The target is an esterase from Pseudomonadota; the sequence below may be only one domain of it. The binder is a nanobody of 113 residues. No experiment stands behind this account: structures and effects on binding alike are model predictions. Residues are numbered sequentially along each chain, not by an antibody scheme.

Target sequence: MTNTILYIHGLNSSPASTKASQLIAAMTDRGLQNQLRVPALHHHPRQAIAQLEALIAELGRPTLVGSSLGGYYATHLAERHGLKALLINPAVLPHELFDGYLGTQTNHYSGETWELTEDHVAALAELAVEPPADPARYQVWLQTGDETLDYRRAQAYYRHCALRIEAGGDHGFQGFAERLPMLFAFAGIASVS

Starting design: DVQLQASGGGSVQAGGSLRLSCVASQNNIYNIVMGWYRQVPGSQRERVALIYRSKAVYAGSVEGRFTISRDNAKNSIYLQMNNLKPEDSAVYYCRALKGGFYWGQGTQVTVSS

Here is the predicted structure of the unmutated complex.
């Protein structure tokens, strides 16, 4: 069985984001691009989850890597399918944060506009799961300088999981490329020495 | 914290109806995601319905038969369960999402064939 990574980007993001691009470049440099999937997710949570469910079925048992809202999706899917997940500045109960942003949104990479509605918020709430109790399934990477999400919410929610909390940084997770060896070790991706 | 008090369970014949109630200690429940979950022994709790502002969402197995509603003045949500089937037998829980997960105590629903 070949180990694979399914990367799950955040709200208004894409496979062209900095972290996704760094991961794609690192896997490509190793000749392992076929062990990585980085889908462009629909903005609506039900459709995004349907896309991810289809990819999980295709890949079998990928390691999930989720950033921000993608970390919330990764947690839901990891609990549902018994998968490993690495979470980068993950959102916790994001429906509570997003109801203040109802209305027109713009994807930062495609430029496409869309409407964030009460149905989106309800759909996010559908995905909520109890805090995970199996720390071996998760790694959670937090930076305390995250200006978008209060890291302490994720710290509390994932308190039983393996937490890596770094002082400073930001929502984008400064120094992500330098942490890729740890990500690859977690996902069982072959090292190149 | 949110305290939740669920009631209204009971025994009923298949095809019958029951109405569950859940009173929250929190005011202004319009902006809180609340819902009903159910659990049979040996299984995980499953979502039955949730309500947030003007939106209600249902599990496919209950859509068309169950209706979730809210009375903001009474800080309460309800689950009207019509055309009940034996597979609807479970302990029903109300839940609120507000910075965390808050559960009411269960109320038993038993549907005999």
């Amino acid at each position: 069985m070949t180990n694979t990574i399914l990367y799950i980007h955040g709200l208004n993001s894409s496979p062209a984001s900095t972290k996704a691009s760094q991961l794609i470049a690192a896997m490509t440099d190793r000749g392992l691009q076929n062990q990585l999937r980085v889908p462009a997710l629909h903005h609506h949570p039900r459709q995004a989850i349907a896309q991810l469910e289809a990819l999980i079925a295709e890949l079998g048992r990928p390691t999930l890597v989720g950033s921000s809202l993608g970390g919330y999706y990764a947690t839901h899917l990891a609990e549902r399918h018994g998968l490993k997940a690495l979470l980068i500045n993950p959102a916790v109960l994001p429906h509570e944060l997003f109801d203040g942003y109802l209305g027109t949104q713009t994807n930062h990479y495609s430029g496409e506009t869309w409407e964030l509605t009460e149905d989106h918020v309800a759909a996010l709430a559908e995905l909520a799961v109890e805090p995970p109790a199996d720390p071996a399934r998760y790694q959670v990477w937090l930076q305390t300088g995250d200006e978008t999400l209060d890291y302490r919410r994720a710290q509390a929610y994932y308190r039983h999981c393996a937490l890596r909390i770094e002082a400073g940084g930001d929502h984008g997770f400064q120094g992500f490329a330098e942490r890729l060896p740890m990500l690859f070790a977690f996902a069982g991706i072959a090292s190149v020495s | 914290d949110v305290q939740l008090q669920a009631s209204g369970g009971g025994s009923v014949q298949a095809g019958g109806s029951l109405r569950l109630s859940c009173v929250a200690s929190q005011n202004n429940i319009y902006n809180i995601v609340m819902g009903w979950y159910r659990q049979v022994p040996g299984s995980q709790r499953e979502r039955v319905a949730l309500i947030y502002r003007s939106k209600a969402v249902y599990a496919g197995s209950v859509e068309g038969r169950f209706t979730i509603s809210r009375d903001n003045a009474k800080n309460s949500i309800y689950l009207q369960m019509n055309n009940l089937k034996p597979e609807d037998s479970a302990v029903y829980y109300c839940r609120a999402l507000k910075g965390g997960f808050y559960w009411g105590q269960g109320t038993q629903v038993t549907v005999s064939s």

The starting design is predicted to sit on a largely helical surface of the target that mixes acidic residues with small nonpolar ones. CDR2 supplies much of the polar contact. Arg53 forms salt bridges with the target's Asp99 and Glu118, Tyr52 hydrogen-bonds to Asp99, and Ser54 hydrogen-bonds to Glu118. Lys55 lies against Glu118 and Asp119, while Leu50 and Val57 rest on Glu126. From CDR1, Val33 covers Ala125. In CDR3, Leu97 meets His95, the Gly99 backbone hydrogen-bonds to Glu96, and Phe101 lies against Leu93, Ala128, Val129 and Glu130. Two framework residues also take part: Arg47 pairs with Glu126, and Trp103 hydrogen-bonds to Glu130. This design is the first incumbent.

## Design 1: Phe101Ala

The change replaces the large aromatic side chain of Phe101, in CDR3, with a single methyl group. In the incumbent, Phe101 packs against the target's Leu93, Ala128, Val129 and Glu130. The change is predicted to be strongly damaging, and the incumbent stays. The model gives no reliable placement for Ala101, so its contacts cannot be read. Alanine is probably too small to cover the surface that phenylalanine covers.

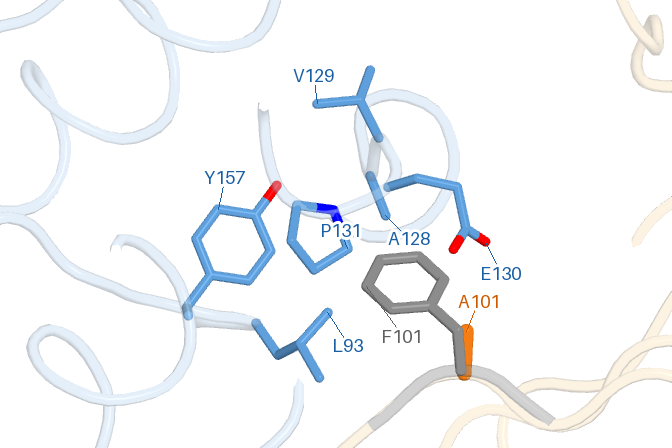
Close-up of Phe101Ala laid onto the earlier design's pose, with the old side chain gray, the new one orange, and the target's Leu93, Ala128, Val129, Glu130, Pro131 and Tyr157 blue. These views use one predicted model apiece and draw its polar contacts as dashes; the text follows the consensus of the predictions, so the two can differ.

## Design 2: Tyr30Leu, Val33Thr and Val57Glu

Three changes come together. Tyr30, in CDR1, makes only marginal contact with the target's Glu118. Val33, also in CDR1, packs on Ala125, and Val57, in CDR2, packs on Glu126. The design ranks far below the incumbent, which is kept. None of the three new residues is placed dependably. Glu57 would bring a negative charge towards the target's Glu126, a likely source of repulsion, but the separate effects of the three changes are unknown.

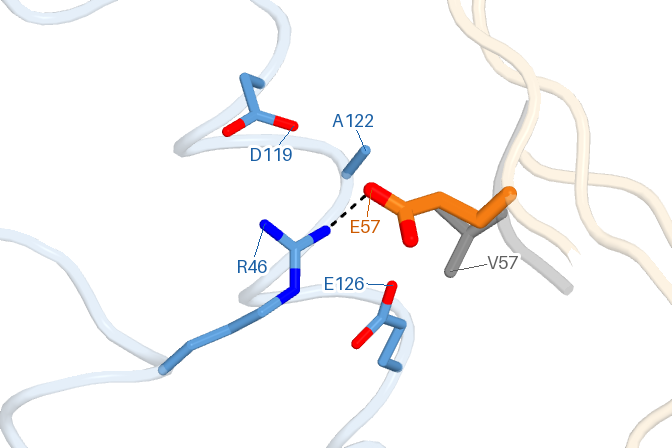
Close-up of Val57Glu, with the target's Arg46, Asp119, Ala122 and Glu126.

## Design 3: Tyr52Trp, Ser54Arg and Phe101Pro

Two of these changes fall in CDR2 and one in CDR3. Tyr52 hydrogen-bonds to the target's Asp99 and packs on Glu118 and Val121; Ser54 hydrogen-bonds to Glu118; Phe101 fills its place against Leu93, Ala128, Val129 and Glu130. Computed binding goes down sharply with all three replaced, so the incumbent remains. No trustworthy interface emerges for the new residues. Proline lacks the aromatic ring of phenylalanine, which may contribute, though the design cannot separate that loss from the CDR2 changes.

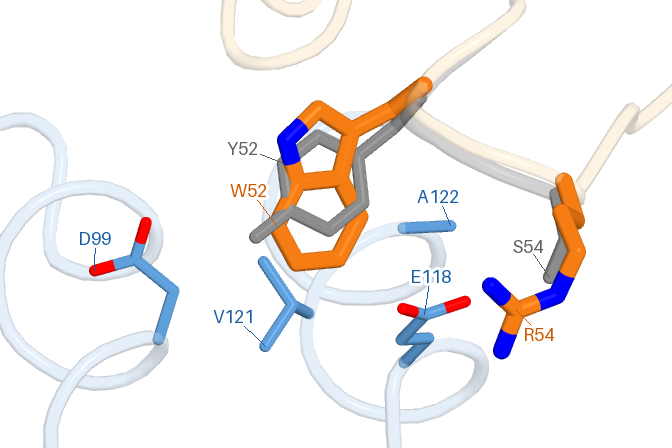
Close-up of Tyr52Trp and Ser54Arg laid onto the earlier design's pose, with the target's Asp99, Glu118, Val121 and Ala122.

## Design 4: Phe101Val

Here Phe101 alone becomes valine, which is still nonpolar but smaller and not aromatic. The residue it replaces touches the target's Leu93, Ala128, Val129 and Glu130. The outcome is a large predicted loss, and the change is not carried forward. Where Val101 would settle remains unclear in the model. The likely inference is that greasiness alone is not enough here, and that the size of the phenylalanine ring matters too.

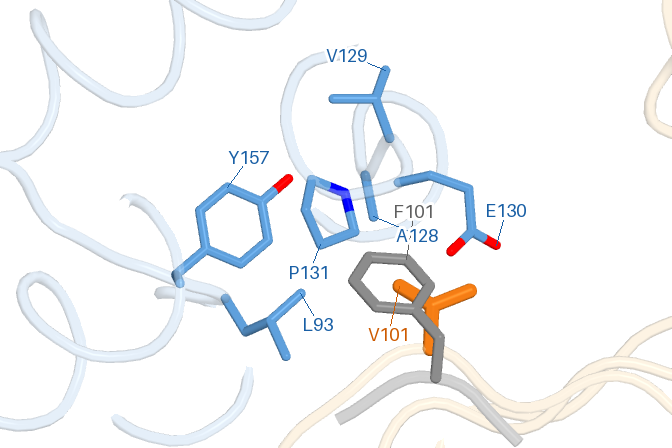
Close-up of Phe101Val, with the target's Leu93, Ala128, Val129, Glu130, Pro131 and Tyr157.

## Design 5: Leu50Trp

Leu50, in CDR2, packs on the target's Glu126. The change puts a much larger aromatic side chain in its place. It is predicted to be heavily damaging, and the incumbent is unchanged.

This time the contacts can be read. Trp50 still packs on Glu126 and adds Ala122, which Tyr52 now touches as well. Around it, however, Val33 loses Ala125, Tyr52 loses its hydrogen bond to Asp99, and Arg53 no longer packs on Glu118. Lys55 also comes near the target's Arg46, which carries the same charge. The extra bulk probably gains local contact at the expense of its neighbors.

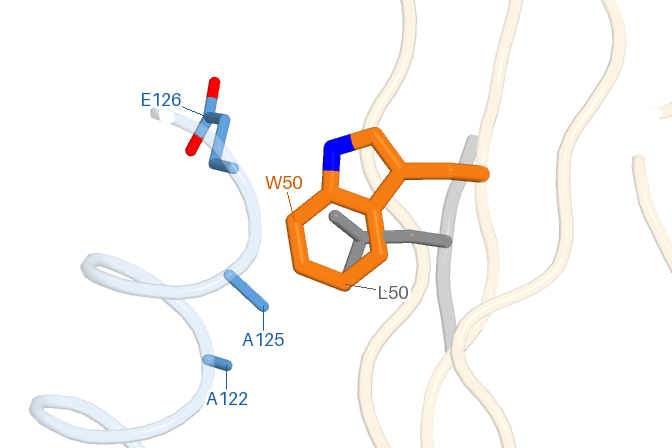
Close-up of Leu50Trp, with the target's Ala122, Ala125 and Glu126.

## Design 6: Leu97Val

Leu97, in CDR3, packs on the target's His95. Valine keeps the side chain nonpolar but makes it slightly smaller. The change is predicted to be tolerated: the design ranks about level with the incumbent, which is nevertheless retained.

Val97 packs on Leu93 instead of His95. Tyr52 picks up His95, Ala122 and Ala125, while Val33 loses Ala125, Leu50 loses its packing on Glu126, and Arg47 loses its salt bridge with Glu126. These gains and losses may roughly offset one another.

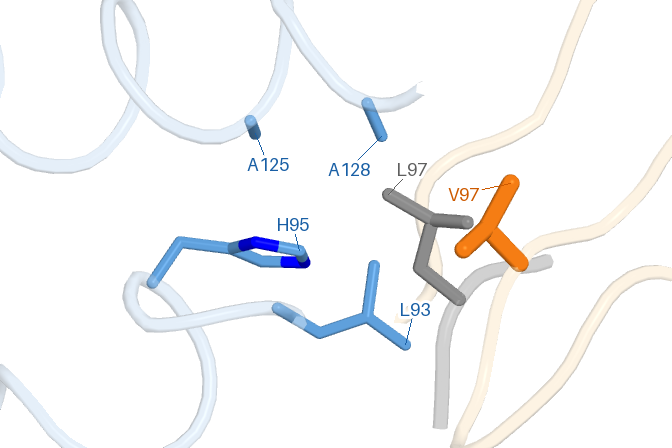
Close-up of Leu97Val, with the target's Leu93, His95, Ala125 and Ala128.

## Design 7: Leu97Ser

The same CDR3 position now receives serine, which is small and polar. It replaces the leucine that packs on the target's His95. Computed binding drops by a wide margin, and the incumbent holds. The prediction offers no dependable contacts for Ser97. Since valine is tolerated here, the loss of nonpolar surface is a plausible reason.

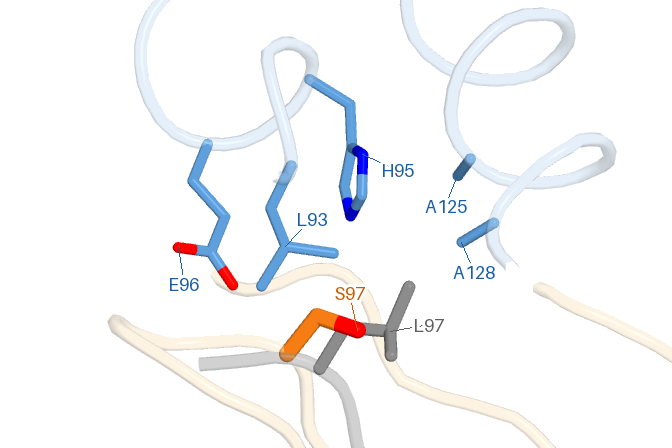
Close-up of Leu97Ser, with the target's Leu93, His95, Glu96, Ala125 and Ala128.

## Design 8: Leu97Tyr

Next, tyrosine replaces Leu97, exchanging a medium-sized nonpolar side chain for a larger aromatic one with a hydroxyl group. The contact at stake is again the packing on the target's His95. This design ranks far lower than the incumbent and is set aside. Tyr97 has no well-defined position in the model. The added size may be hard to accommodate where leucine and valine are both acceptable.

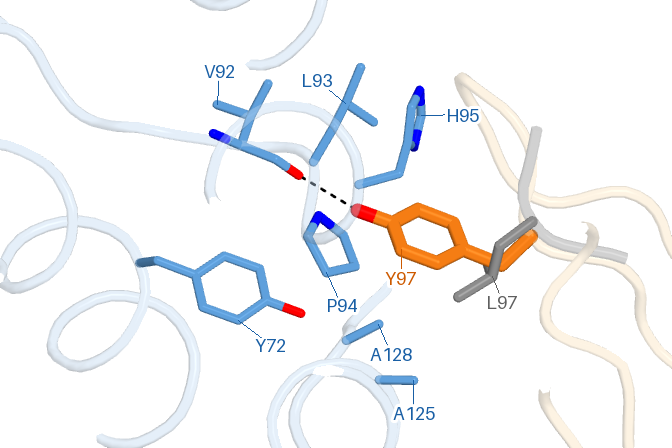
Close-up of Leu97Tyr, with the target's Tyr72, Val92, Leu93, Pro94, His95, Ala125 and Ala128.

## Design 9: Phe101Tyr

This change keeps the aromatic ring at position 101 and adds a hydroxyl group. The original phenylalanine packs on the target's Leu93, Ala128, Val129 and Glu130. Even this close relative is predicted to be strongly damaging, and Phe101 stays in the incumbent.

Tyr101 keeps its packing on Leu93, Ala128 and Val129, exchanges Glu130 for Tyr157, and gains a side-chain hydrogen bond to the backbone of Val129. These contacts do not explain so large a loss. A cost for burying the polar hydroxyl is possible, but the model does not show it directly.

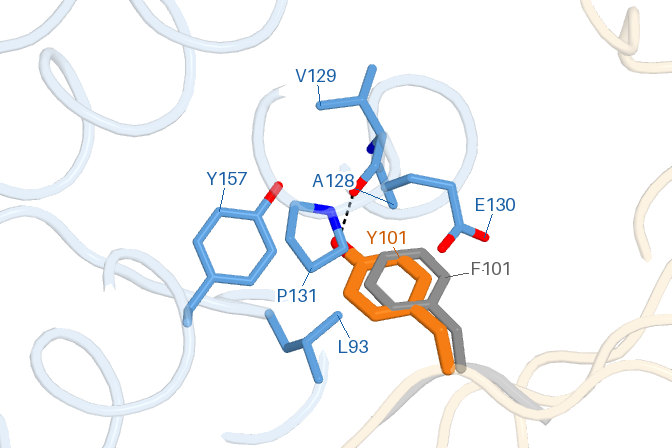
Close-up of Phe101Tyr, with the target's Leu93, Ala128, Val129, Glu130, Pro131 and Tyr157.

## Design 10: Arg53Lys, Lys55Val and Gly99His

Two CDR2 changes join one in CDR3. Arg53 forms salt bridges with the target's Asp99 and Glu118 and packs on the latter. Lys55 packs on Glu118 and Asp119. Gly99 gives a backbone hydrogen bond to Glu96. Together the changes are predicted to be advantageous, and this design becomes the new incumbent.

Lys53 keeps the salt bridge with Asp99 and the packing on Glu118, but not the salt bridge with Glu118. Val55 packs on Glu118, Asp119 and Ala122. His99 retains the backbone hydrogen bond to Glu96 and adds one from its side chain. The extra polar contact and the nonpolar packing on Ala122 may both help, but the benefit cannot be assigned to any single change.

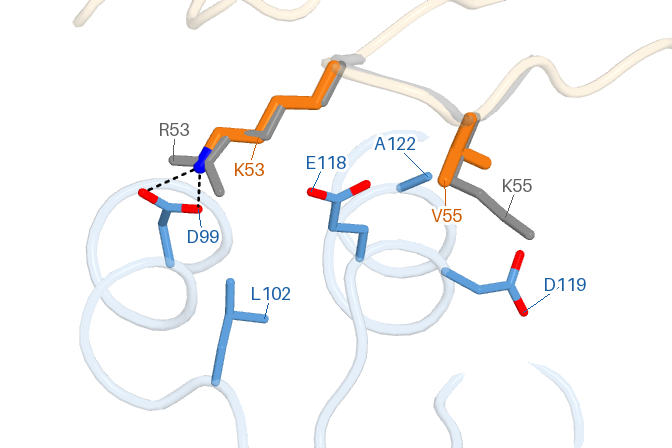
Close-up of Lys55Val and Arg53Lys, with the target's Asp99, Leu102, Glu118, Asp119 and Ala122.

## Design 11: Phe101Lys

Against the new incumbent, Phe101 becomes lysine, a long side chain with a positive charge. The phenylalanine still packs on the target's Leu93, Ala128, Val129 and Glu130. The change is predicted to be severely damaging and is dropped. Lys101 cannot be placed with any assurance. Although Glu130 is acidic, a charged side chain is probably a poor substitute for an aromatic one beside Leu93, Ala128 and Val129.

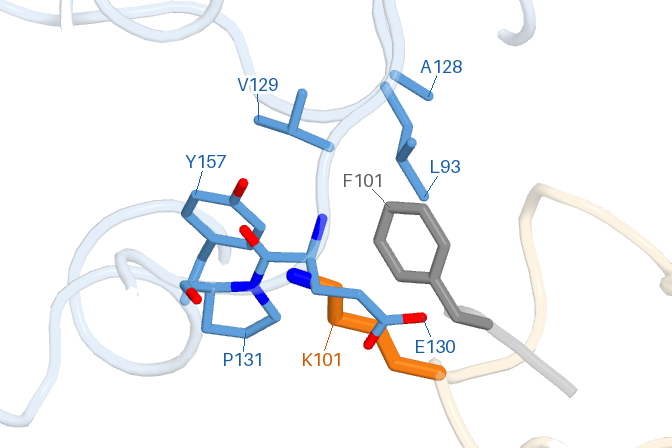
Close-up of Phe101Lys laid onto the earlier design's pose, with the target's Leu93, Ala128, Val129, Glu130, Pro131 and Tyr157.

## Design 12: Gly100Asp

Gly100, in CDR3, only grazes the target's Leu93. The change gives this position a negatively charged side chain. Computed binding goes up, and the design replaces the incumbent.

Asp100 itself touches Leu93 no more than glycine did. The differences lie nearby: Leu97 gains packing on Leu93 and Ala128 and a backbone hydrogen bond to His95, while the side-chain hydrogen bond from His99 to Glu96 disappears. The fuller packing of Leu97 may account for the gain, but how aspartate brings it about is not evident from the contacts.

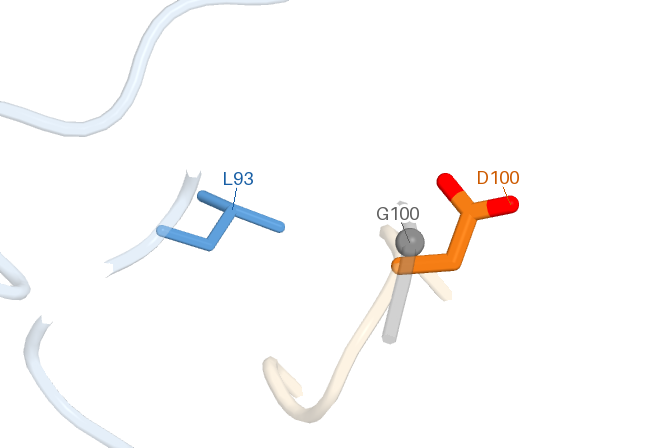
Close-up of Gly100Asp, with the target's Leu93.

## Design 13: Ser54Gly, Lys98Pro and Asp100Ile

In the current incumbent, Ser54 hydrogen-bonds to the target's Glu118 through both its backbone and its side chain. Lys98 lies at the margin of Leu93, His95 and Glu96, and Asp100 at the margin of Leu93. Changing all three yields a design that ranks far lower, so the incumbent stands. Their replacements have no reliably modelled contacts. Glycine has no side chain to hydrogen-bond to Glu118, which may be part of the loss, but the three effects remain entangled.

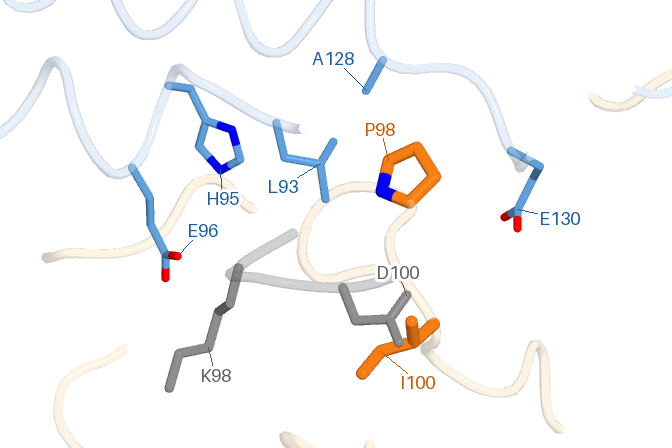
Close-up of Lys98Pro and Asp100Ile laid onto the earlier design's pose, with the target's Leu93, His95, Glu96, Ala128 and Glu130.

## Design 14: Lys98Gly, His99Gly and Asp100Gly

Three neighboring CDR3 residues all become glycine. Lys98 and Asp100 make only slight contact with the target, whereas the backbone of His99 hydrogen-bonds to Glu96 and Arg153. The combination is predicted to be strongly damaging, and the incumbent is retained.

Gly99 keeps the backbone hydrogen bond to Glu96 but loses the one to Arg153. The other two glycines have only fringe contacts. Val33 now packs on His95 and Trp103 on Glu130, but Arg47 loses its salt bridge with Glu126, and Leu97 no longer packs on Leu93 or Ala128. Those losses probably outweigh the gains; the part played by each glycine is unresolved.

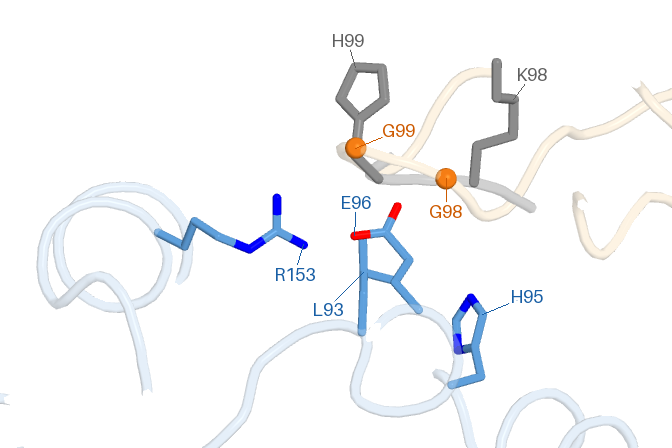
Close-up of His99Gly and Lys98Gly, with the target's Leu93, His95, Glu96 and Arg153.

## Design 15: Val55Ser, Leu97Thr and His99Tyr

Val55 packs on the target's Glu118 and Asp119. Leu97 packs on Leu93, His95, Ala125 and Ala128, and its backbone hydrogen-bonds to His95. His99 contributes backbone hydrogen bonds to Glu96 and Arg153. With all three changed, predicted binding falls steeply, and the incumbent is kept. The model leaves the new side chains without a dependable location. Threonine is more polar than leucine and may cover the nonpolar surface less well, but the other two changes could matter as much.

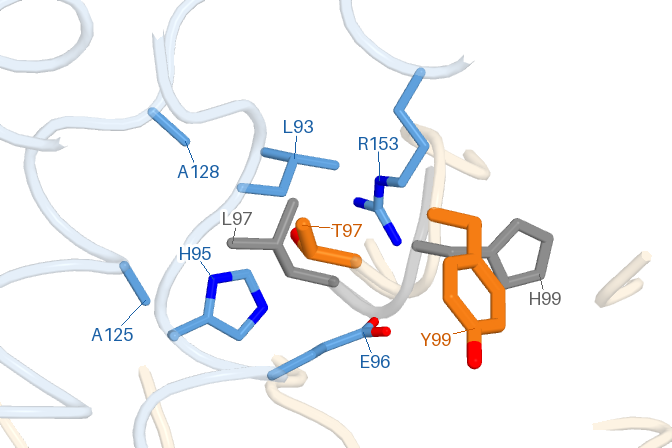
Close-up of Leu97Thr and His99Tyr, with the target's Leu93, His95, Glu96, Ala125, Ala128 and Arg153.

## Design 16: Leu50Lys

Leu50 now packs on the target's Ala125 and Glu126. Lysine would exchange this nonpolar side chain for a charged one. The change is predicted to be very damaging, and the incumbent is not replaced. Lys50 has no credible set of contacts. A positive charge near Glu126 might be expected to help, so the result suggests that nonpolar contact matters more here.

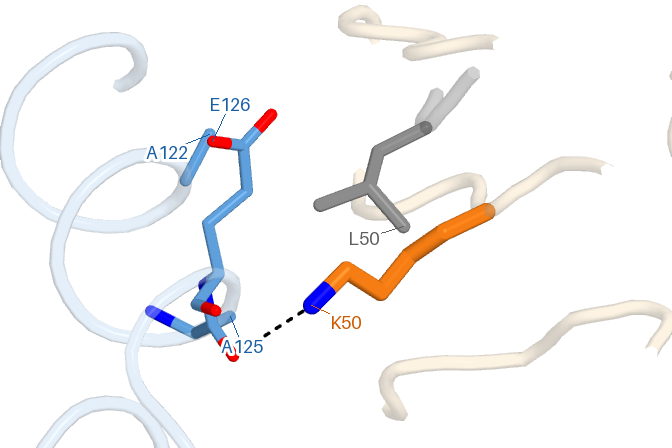
Close-up of Leu50Lys, with the target's Ala122, Ala125 and Glu126.

## The best design

The best design is the incumbent set by Gly100Asp. It differs from the start by Arg53Lys, Lys55Val, Gly99His and Gly100Asp, and is predicted to bind better than the start.

Final design: DVQLQASGGGSVQAGGSLRLSCVASQNNIYNIVMGWYRQVPGSQRERVALIYKSVAVYAGSVEGRFTISRDNAKNSIYLQMNNLKPEDSAVYYCRALKHDFYWGQGTQVTVSS

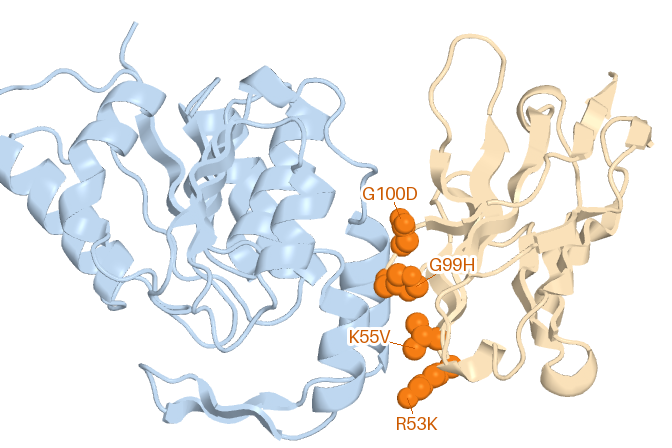
The whole final complex, with the target pale blue, the binder pale orange, and the side chains that differ from the start shown as orange spheres.

## What this target wants from a binder

The predictions favor a nonpolar core in the binder, flanked by polar contacts to the target's acidic residues. Position 101 is the most demanding: it calls for phenylalanine, since alanine, valine, lysine and even tyrosine each rank far lower alone. Position 97 favors a medium-sized nonpolar side chain. Leucine and valine perform about equally in the starting design, while serine and tyrosine are damaging. At position 50, leucine is preferred over both bulky tryptophan and charged lysine.

In CDR2, a positive charge at position 53 suits Asp99, and either arginine or lysine can supply it. Tyr52 and Ser54 offer hydrogen bonds to Asp99 and Glu118 that seem worth keeping, though they were changed only in combinations. Valine at 55 and histidine at 99 belong to a favorable set, without proof that either helps alone. Aspartate at 100 does have support as a single change, although its own contacts are slight.

The predictions advise against shrinking or charging the nonpolar core, and against adding bulk at positions 50 or 97. A negative charge facing Glu126 also looks unwise, but that rests on one combined design.